# Nanobody designs against a DUF2007 domain

The target is a DUF2007 domain-containing protein from Hyphomicrobiales, and the sequence used may cover just one domain.

Target sequence: MPQPHRVAVAYFQSRAEADEAWILLVSQGVDVAAMRIEPASAYGASACQLTLMLPTESERRLLDILLTSPAIRLDIHDARDWLDGG

Starting nanobody: QVQLQESGGGLVQAGGSLRLSCAASGNTLDILRMGWYRQAPGKEREFVASINRVGYTNYADSVKGRFTISRDNAKNTVYLQMNSLKPEDTAVYYCAVDNVTYKGSGDPSDYWGQGTQVTVSS

Predicted structure:
Amino acid sequence: MPQPHRVAVAYFQSRAEADEAWILLVSQGVDVAAMRIEPASAYGASACQLTLMLPTESERRLLDILLTSPAIRLDIHDARDWLDGG
Amino acid sequence: QVQLQESGGGLVQAGGSLRLSCAASGNTLDILRMGWYRQAPGKEREFVASINRVGYTNYADSVKGRFTISRDNAKNTVYLQMNSLKPEDTAVYYCAVDNVTYKGSGDPSDYWGQGTQVTVSS
């Protein structure tokens, strides 16, 4: 399995908007194991974040999908920094 | 880097209309959203309107029904059509761009124009 180079975190004003982006990403072939939705209360009481692993070979394509979503903010992190749970 | 060039401000009577334009140039691939803010003398800068790459718009309550934001993706240009102008709309209007933020890069996540004055006389 290729290691992701980066991790995208997209922020949304509501769970419904994050779900829209999730559905779009799944429809474009993104593996559900590569992404998750969590609360992001620092950005509002109903705010959510969608975290998406960005493999190098598909990074631009996946970023372009997120850029068409209702995201209010899109942060890109080094995968080593984000995935350093081990 | 993104550069922003605003135009279209001026003096207009209450009830009149103005159209602002803002062209973005430079590295525009990562633009998430373009929009307008305004700042009246002695007040904090406030949000007016924004539009994303596919046309999702948001408006401040104070301008809904009177202002319309639109964009020309081929030109990376956003427009603000301001109708039914009131003296309370008098402000410097700033074009702004929100980009993708690359953490650790040191690059700014937003870019701002120099502002254009809109003055609505009664």
């Amino acid at each position: 399995m290729p290691q992701p180079h980066r991790v995208a975190v997209a922020y949304f004003q509501s769970r419904a908007e994050a779900d829209e982006a999730w559905i779009l990403l799944v429809s474009q072939g993104v593996d559900v194991a590569a992404m998750r939705i969590e609360p992001a209360s620092a950005y509002g009481a109903s705010a959510c974040q969608l975290t998406l692993m960005l493999p190098t070979e598909s990074e631009r394509r996946l970023l372009d999908i997120l850029l068409t979503s209702p995201a209010i903010r899109l942060d890109i992190h080094d995968a080593r920094d984000w995935l350093d749970g081990g | 880097q993104v550069q922003l060039q605003e135009s279209g401000g001026g003096l207009v009577q209450a009830g009149g209309s103005l159209r602002l334009s803002c062209a973005a140039s430079g590295n525009t691939l990562d633009i998430l959203r373009m929009g307008w803010y305004r700042q009246a003398p002695g007040k904090e800068r406030e949000f007016v309107a924004s539009i994303n790459r596919v046309g999702y718009t948001n408006y401040a309550d104070s301008v809904k029904g009177r202002f319309t934001i639109s964009r020309d993706n081929a030109k990376n240009t956003v427009y603000l059509q301001m109708n039914s102008l009131k003296p309370e709309d008098t402000a410097v209007y700033y074009c702004a761009v929100d980009n993708v933020t690359y953490k650790g890069s040191g690059d700014p996540s937003d870019y701002w124009g120099q502002g254009t004055q809109v003055t609505v006389s009664s």

The site centers on a target helix bearing Arg60, Leu67 and Thr68, the loop from Ser69 to Ala71, and the strand from Ile72 to His77. Numbering is sequential along each chain, with no antibody scheme. Nothing here has been made or measured; all structures and binding effects are predictions.

The starting nanobody is the first lead. Each design changes the current lead and is compared with it.

## Design 1: D30F/L32V/V100R

In CDR1, Asp30 forms a salt bridge with target Arg60, and Leu32 lies against target Leu67 and Arg73. CDR3's Val100 meets target Leu67, Leu74 and Ile76. The design ranks far lower. No reliable pose emerges, plausibly because it removes a charge pair and puts arginine against hydrophobic residues.

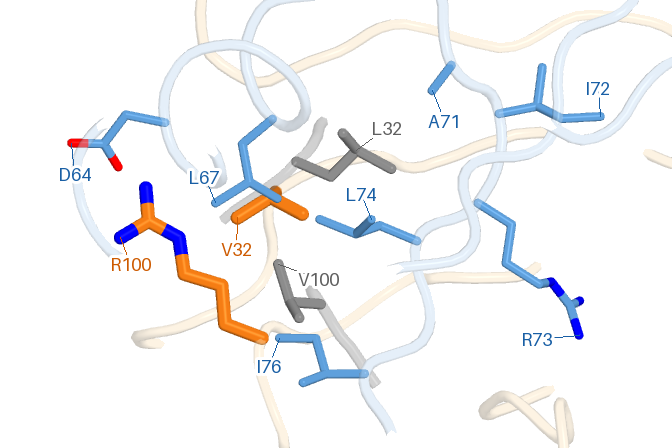
L32V and V100R near target Leu67, Arg73, Leu74 and Ile76, with old side chains gray, new ones orange and target residues blue. In every panel, a dashed line is a polar contact in that particular model; the text counts only contacts that most of the models share.

## Design 2: I31L/Y102H

CDR1's Ile31 grazes target Leu67, while CDR3's Tyr102 rests on target Arg6 and Ile76. The pair is expected to reduce affinity sharply. Leu31 remains peripheral, His102 keeps Ile76 and hydrogen-bonds to Arg6, and binder Arg33 loses its bond to target Ile72. These modest shifts hardly explain the drop.

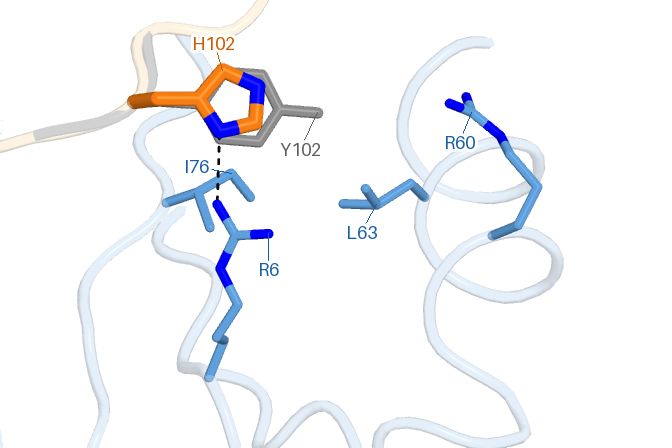
Y102H beside target Arg6 and Ile76.

## Design 3: R33W/N52H/K103Q

Arg33 (CDR1) hydrogen-bonds to the target backbone at Ala71 and Ile72, and Asn52 (CDR2) does so at Ser69. Lys103 (CDR3) forms a salt bridge with target Asp75. This is expected to be a much weaker binder. Its placement is uncertain, perhaps because several polar anchors change together.

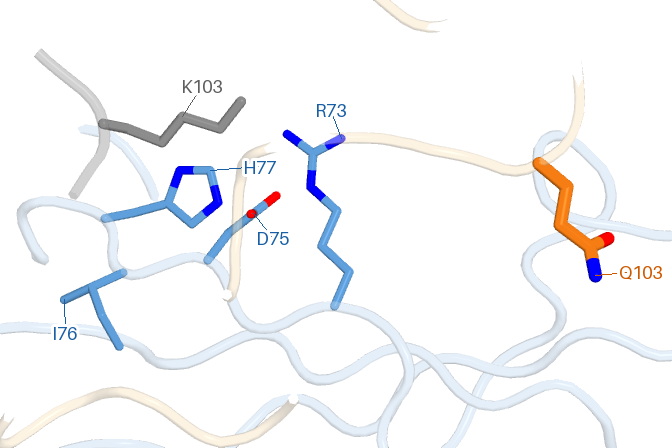
K103Q, overlaid on the earlier design's pose, near target Asp75 and His77.

## Design 4: L32F/Y102K

Leu32 contacts target Leu67 and Arg73, and Tyr102 contacts target Arg6 and Ile76. The changes are predicted to be very harmful, and the model finds no convincing complex. Phenylalanine may crowd its site, or lysine may be repelled by Arg6.

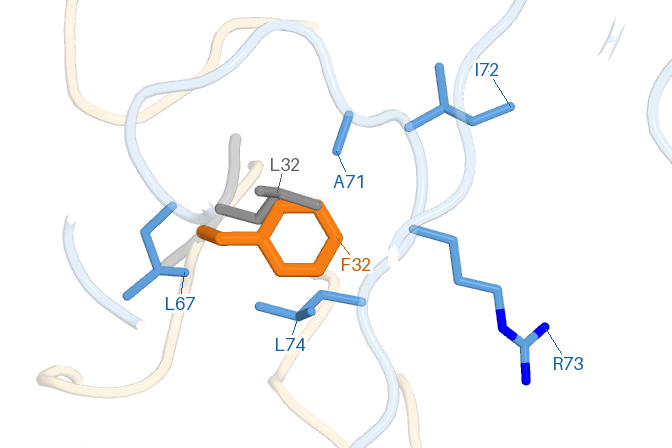
L32F among target Leu67, Ile72 and Arg73.

## Design 5: L29Q/Y56W

Leu29 in CDR1 only brushes target Arg60 and Leu67; Tyr56 in CDR2 sits on target Pro70. The pair is predicted to be harmless, with no clear gain, so the lead stays. Gln29 settles against Arg60, and Trp56 keeps Pro70 while reaching target Glu17. Both positions seem accommodating.

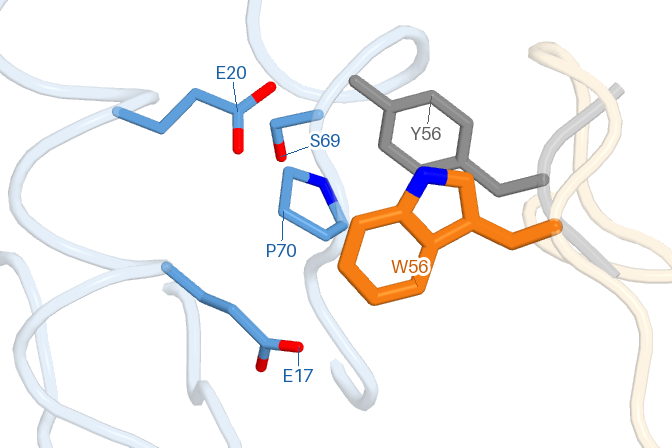
Y56W near target Glu17 and Pro70.

## Design 6: L32W/R33L/V100Y

Leu32 and Val100 share target Leu67, and Arg33 bonds to the target backbone at Ala71 and Ile72. The design ranks far lower and lacks a dependable pose. The large rings may not fit, and leucine's side chain cannot hydrogen-bond.

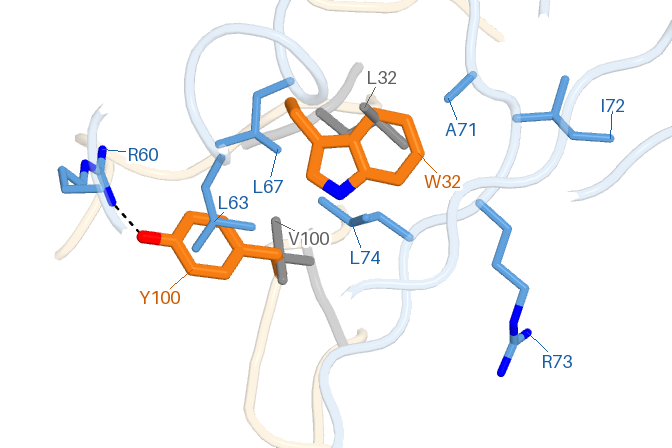
L32W and V100Y around target Leu63, Leu67 and Leu74.

## Design 7: R53M/Y56Q

In CDR2, Arg53 leans on target Leu67 and Tyr56 on target Pro70. A large reduction in affinity is expected. The docking is uncertain, so lost packing is only a possible cause.

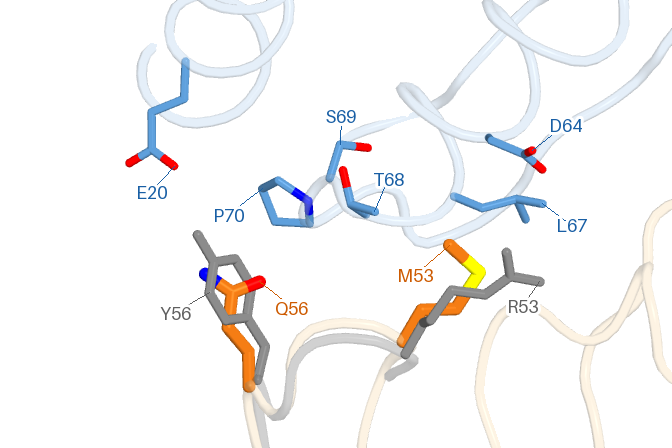
R53M and Y56Q, overlaid on the earlier design's pose, near target Leu67 and Pro70.

## Design 8: D30P/Y102I

Asp30 pairs with target Arg60, and Tyr102 touches target Arg6 and Ile76. This is expected to be a weaker binder. Pro30 meets target Leu67 instead, and Ile102 keeps only Ile76. Binder Leu32 and Arg53 both leave Leu67. New contacts along the target's loop and strand apparently fail to offset these losses.

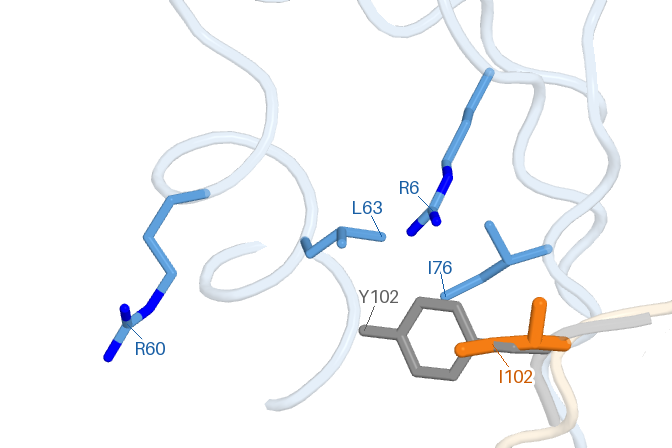
Y102I near target Arg6 and Ile76.

## Design 9: M34R/N58R

Neither Met34 (CDR1) nor Asn58 (CDR2) makes lasting contact with the target. The pair is expected to enhance affinity and becomes the current lead. Arg34 still makes no stable contact, but Arg58 forms a salt bridge with target Glu17 and hydrogen-bonds to Gln13 and the Pro70 backbone. Its reach and charge probably help, though neither change is tested alone.

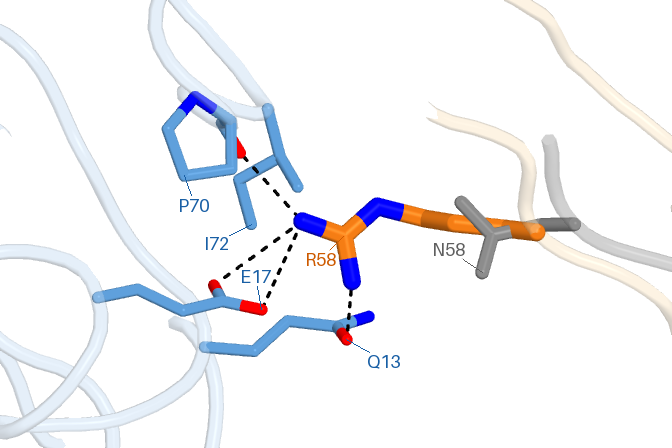
N58R with target Gln13, Glu17 and Pro70.

## Design 10: L32V/R33Y/V54I

Leu32 now nestles among target Leu67, Ala71, Ile72 and Arg73. Arg33 bonds to the Ile72 backbone, and CDR2's Val54 touches target Thr68. The design ranks lower. Ile54 keeps its contact, but Val32 retains only Leu67, and Tyr33 touches Ile72 without the hydrogen bond. Valine may be too short here.

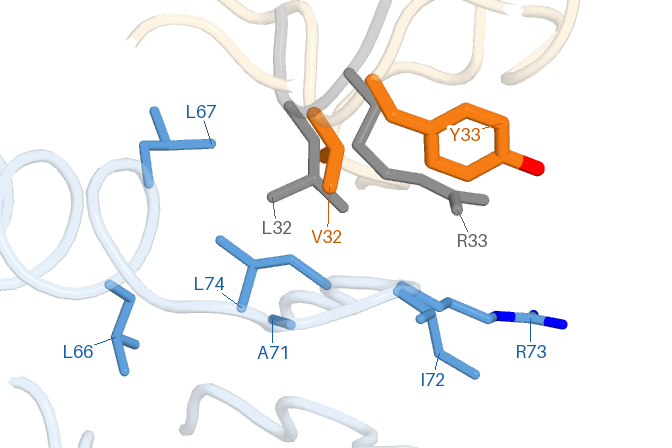
L32V and R33Y near target Leu67, Ala71, Ile72 and Arg73.

## Design 11: I31V/V100I

Ile31 skims target Leu67, and Val100 sits against target Leu67, Leu74 and Ile76. The result is expected to be a stronger binder and takes over as lead. Val31 stays marginal, while Ile100 also reaches target Leu63, suggesting that its extra carbon fills the hydrophobic patch better. Binder Tyr56 gains a hydrogen bond to target Glu17.

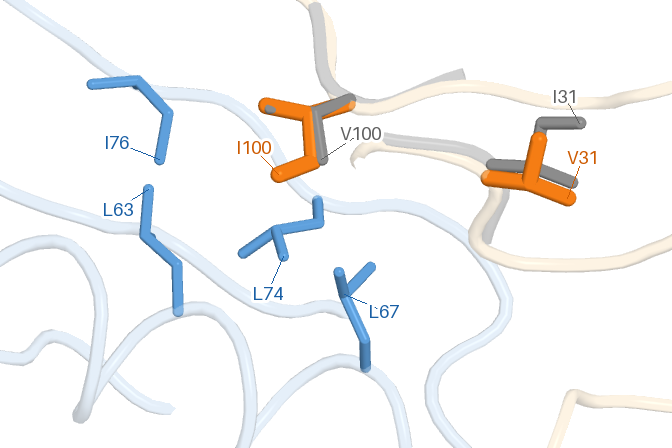
V100I and I31V near target Leu63, Leu67, Leu74 and Ile76.

## Design 12: D30Q/R58V

Asp30 and Arg58 form salt bridges with target Arg60 and Glu17, respectively. Replacing both is predicted to be very harmful. No trustworthy pose remains, possibly because both flanks of the interface lose a charge pair.

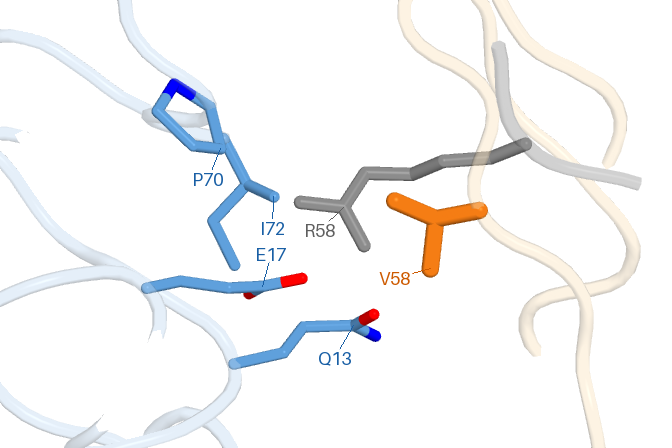
R58V near target Gln13, Glu17 and Pro70.

## Design 13: V54T/R58N

Val54 rests on target Thr68, while Arg58 engages target Gln13, Glu17, Pro70 and Ile72. The changes are expected to reduce affinity. Thr54 adds a hydrogen bond to the Thr68 backbone, but Asn58 scarcely reaches Gln13, and binder Tyr56 loses its bond to Glu17. The thinner polar network may contribute.

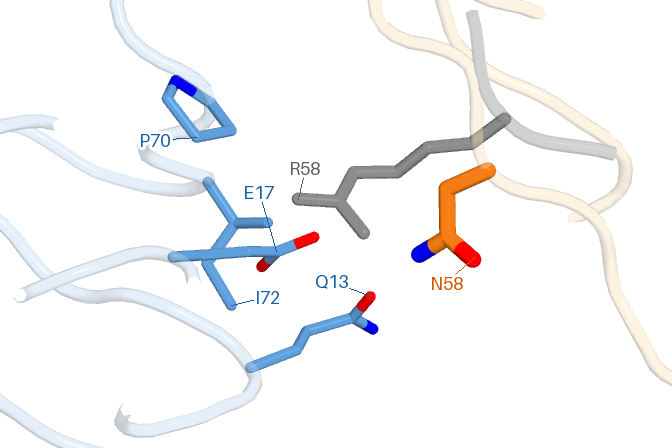
R58N near target Gln13, Glu17 and Pro70.

## Design 14: R58T/T101R

Arg58 bridges to target Glu17. CDR3's Thr101 touches target Asp75 and pairs its backbone with Leu74 and Ile76. The design ranks about level, leaving the lead unchanged. Thr58 has no persistent contact, while Arg101 preserves the backbone bonds and adds packing on target Arg73 despite their like charges. This may compensate, or Arg58 may matter less than its contacts suggest.

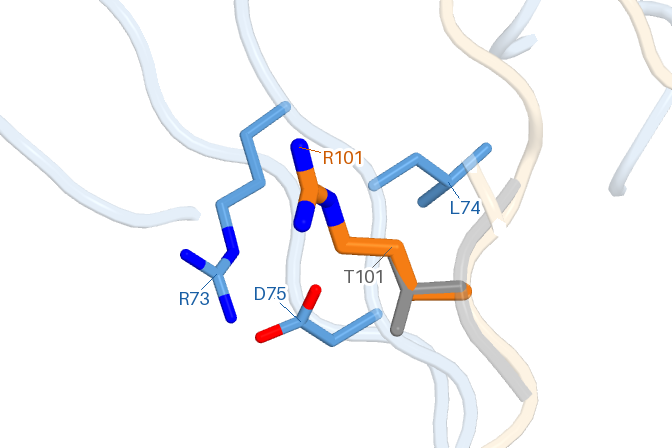
T101R beside target Arg73, Leu74 and Asp75.

## Design 15: V31T/Y56R/D98K

Val31 grazes target Leu67, and Tyr56 hydrogen-bonds to target Glu17 while resting on Pro70. CDR3's Asp98 has no steady partner. The combination is predicted to be helpful and becomes the lead. Thr31 stays peripheral. Arg56 keeps Pro70 and forms salt bridges with target Glu17 and Glu20, while Lys98 lies against the like-charged target Arg73. Charge matching at 56 is the likeliest benefit, but it is not isolated.

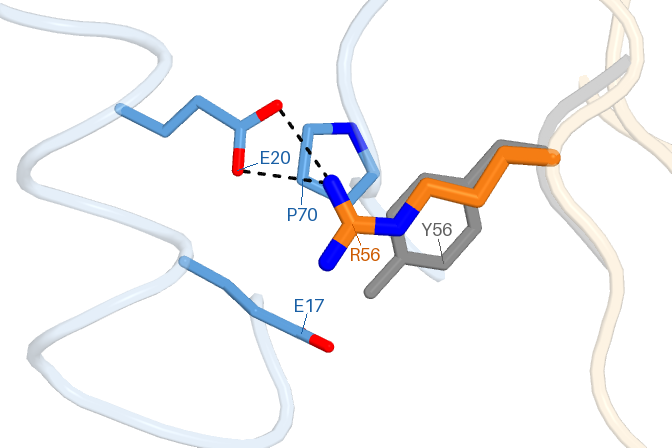
Y56R with target Glu17, Glu20 and Pro70.

## Design 16: N52S/I100V/Y102N

Asn52 bonds to the target backbone at Thr68 and Ser69. Ile100 covers target Leu63, Leu67, Leu74 and Ile76, and Tyr102 also touches Ile76. The design ranks far lower. Ser52 loses contact, Val100 gives up Leu63 and Leu67, and Asn102 trades Ile76 for a hydrogen bond to target Arg6. The smaller side chains probably leave gaps.

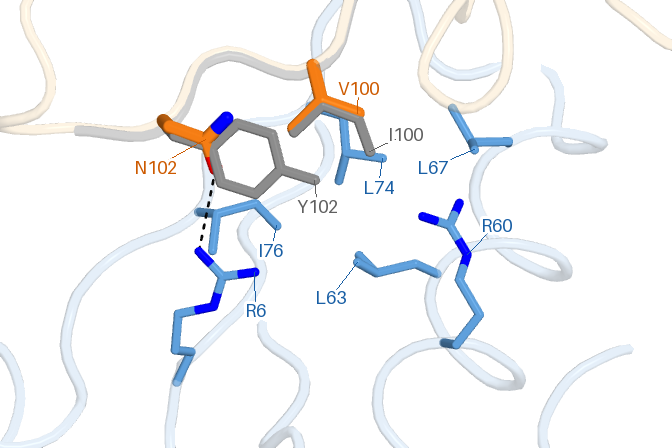
I100V and Y102N near target Arg6, Leu63, Leu67 and Ile76.

## Design 17: R33H/K103R

Arg33 now only skirts target Pro70, Ala71 and Ile72, while Lys103 pairs with target Asp75 and touches Ile76 and His77. Affinity is expected to stay about the same, and the lead stands. His33 hydrogen-bonds to the Ile72 backbone, and Arg103 reproduces lysine's contacts, suggesting that either positive side chain serves.

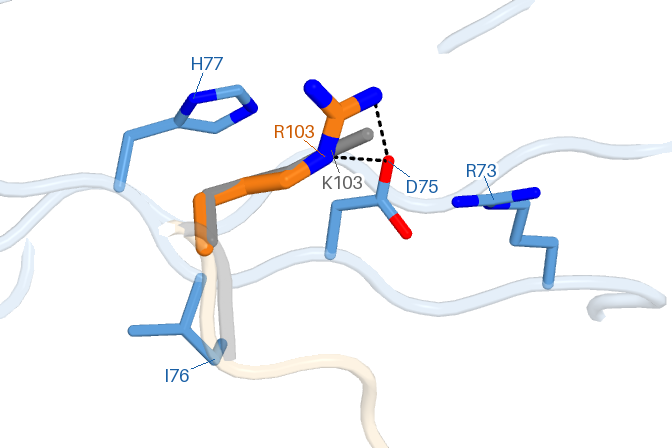
K103R beside target Asp75, Ile76 and His77.

## The final design

Design 15 is the best overall, carrying I31T/M34R/Y56R/N58R/D98K/V100I. It ranks far higher than the start, and its interface is predicted with confidence.

Final sequence: QVQLQESGGGLVQAGGSLRLSCAASGNTLDTLRRGWYRQAPGKEREFVASINRVGRTRYADSVKGRFTISRDNAKNTVYLQMNSLKPEDTAVYYCAVKNITYKGSGDPSDYWGQGTQVTVSS

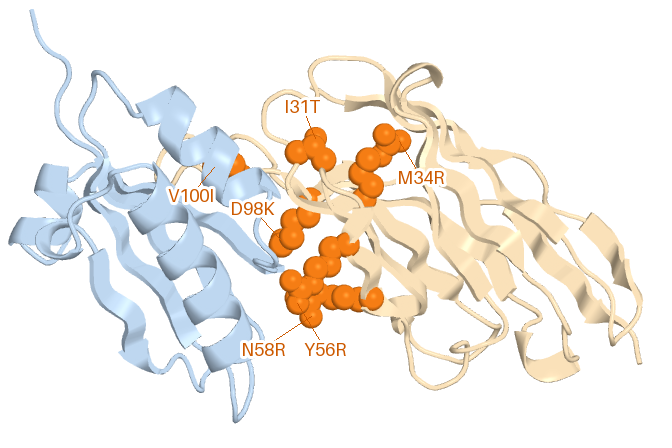
The final complex, with the target pale blue, the binder pale orange and side chains that differ from the start as orange spheres.

## What this target wants

Every design combines changes, so single-position preferences are inferences. The predictions favor medium aliphatic side chains at the core: binder Leu32 between target Leu67 and Arg73, and binder Ile100 against target Leu63, Leu67, Leu74 and Ile76. Binder residues 101 and 103 pair with the target strand through their backbones, and Asn52 holds the backbone of the target loop.

Around this core, they favor complementary charges: binder Asp30 for target Arg60, lysine or arginine at 103 for target Asp75, and arginines at 56 and 58 for the acidic patch of target Glu17 and Glu20. Arg58 appears replaceable when T101R accompanies the change.

The predictions argue against aromatic rings or valine at 32, arginine or tyrosine at 100, and removing the charge at 30. Every design replacing Asn52 or Tyr102 also ranks lower, so both are best kept.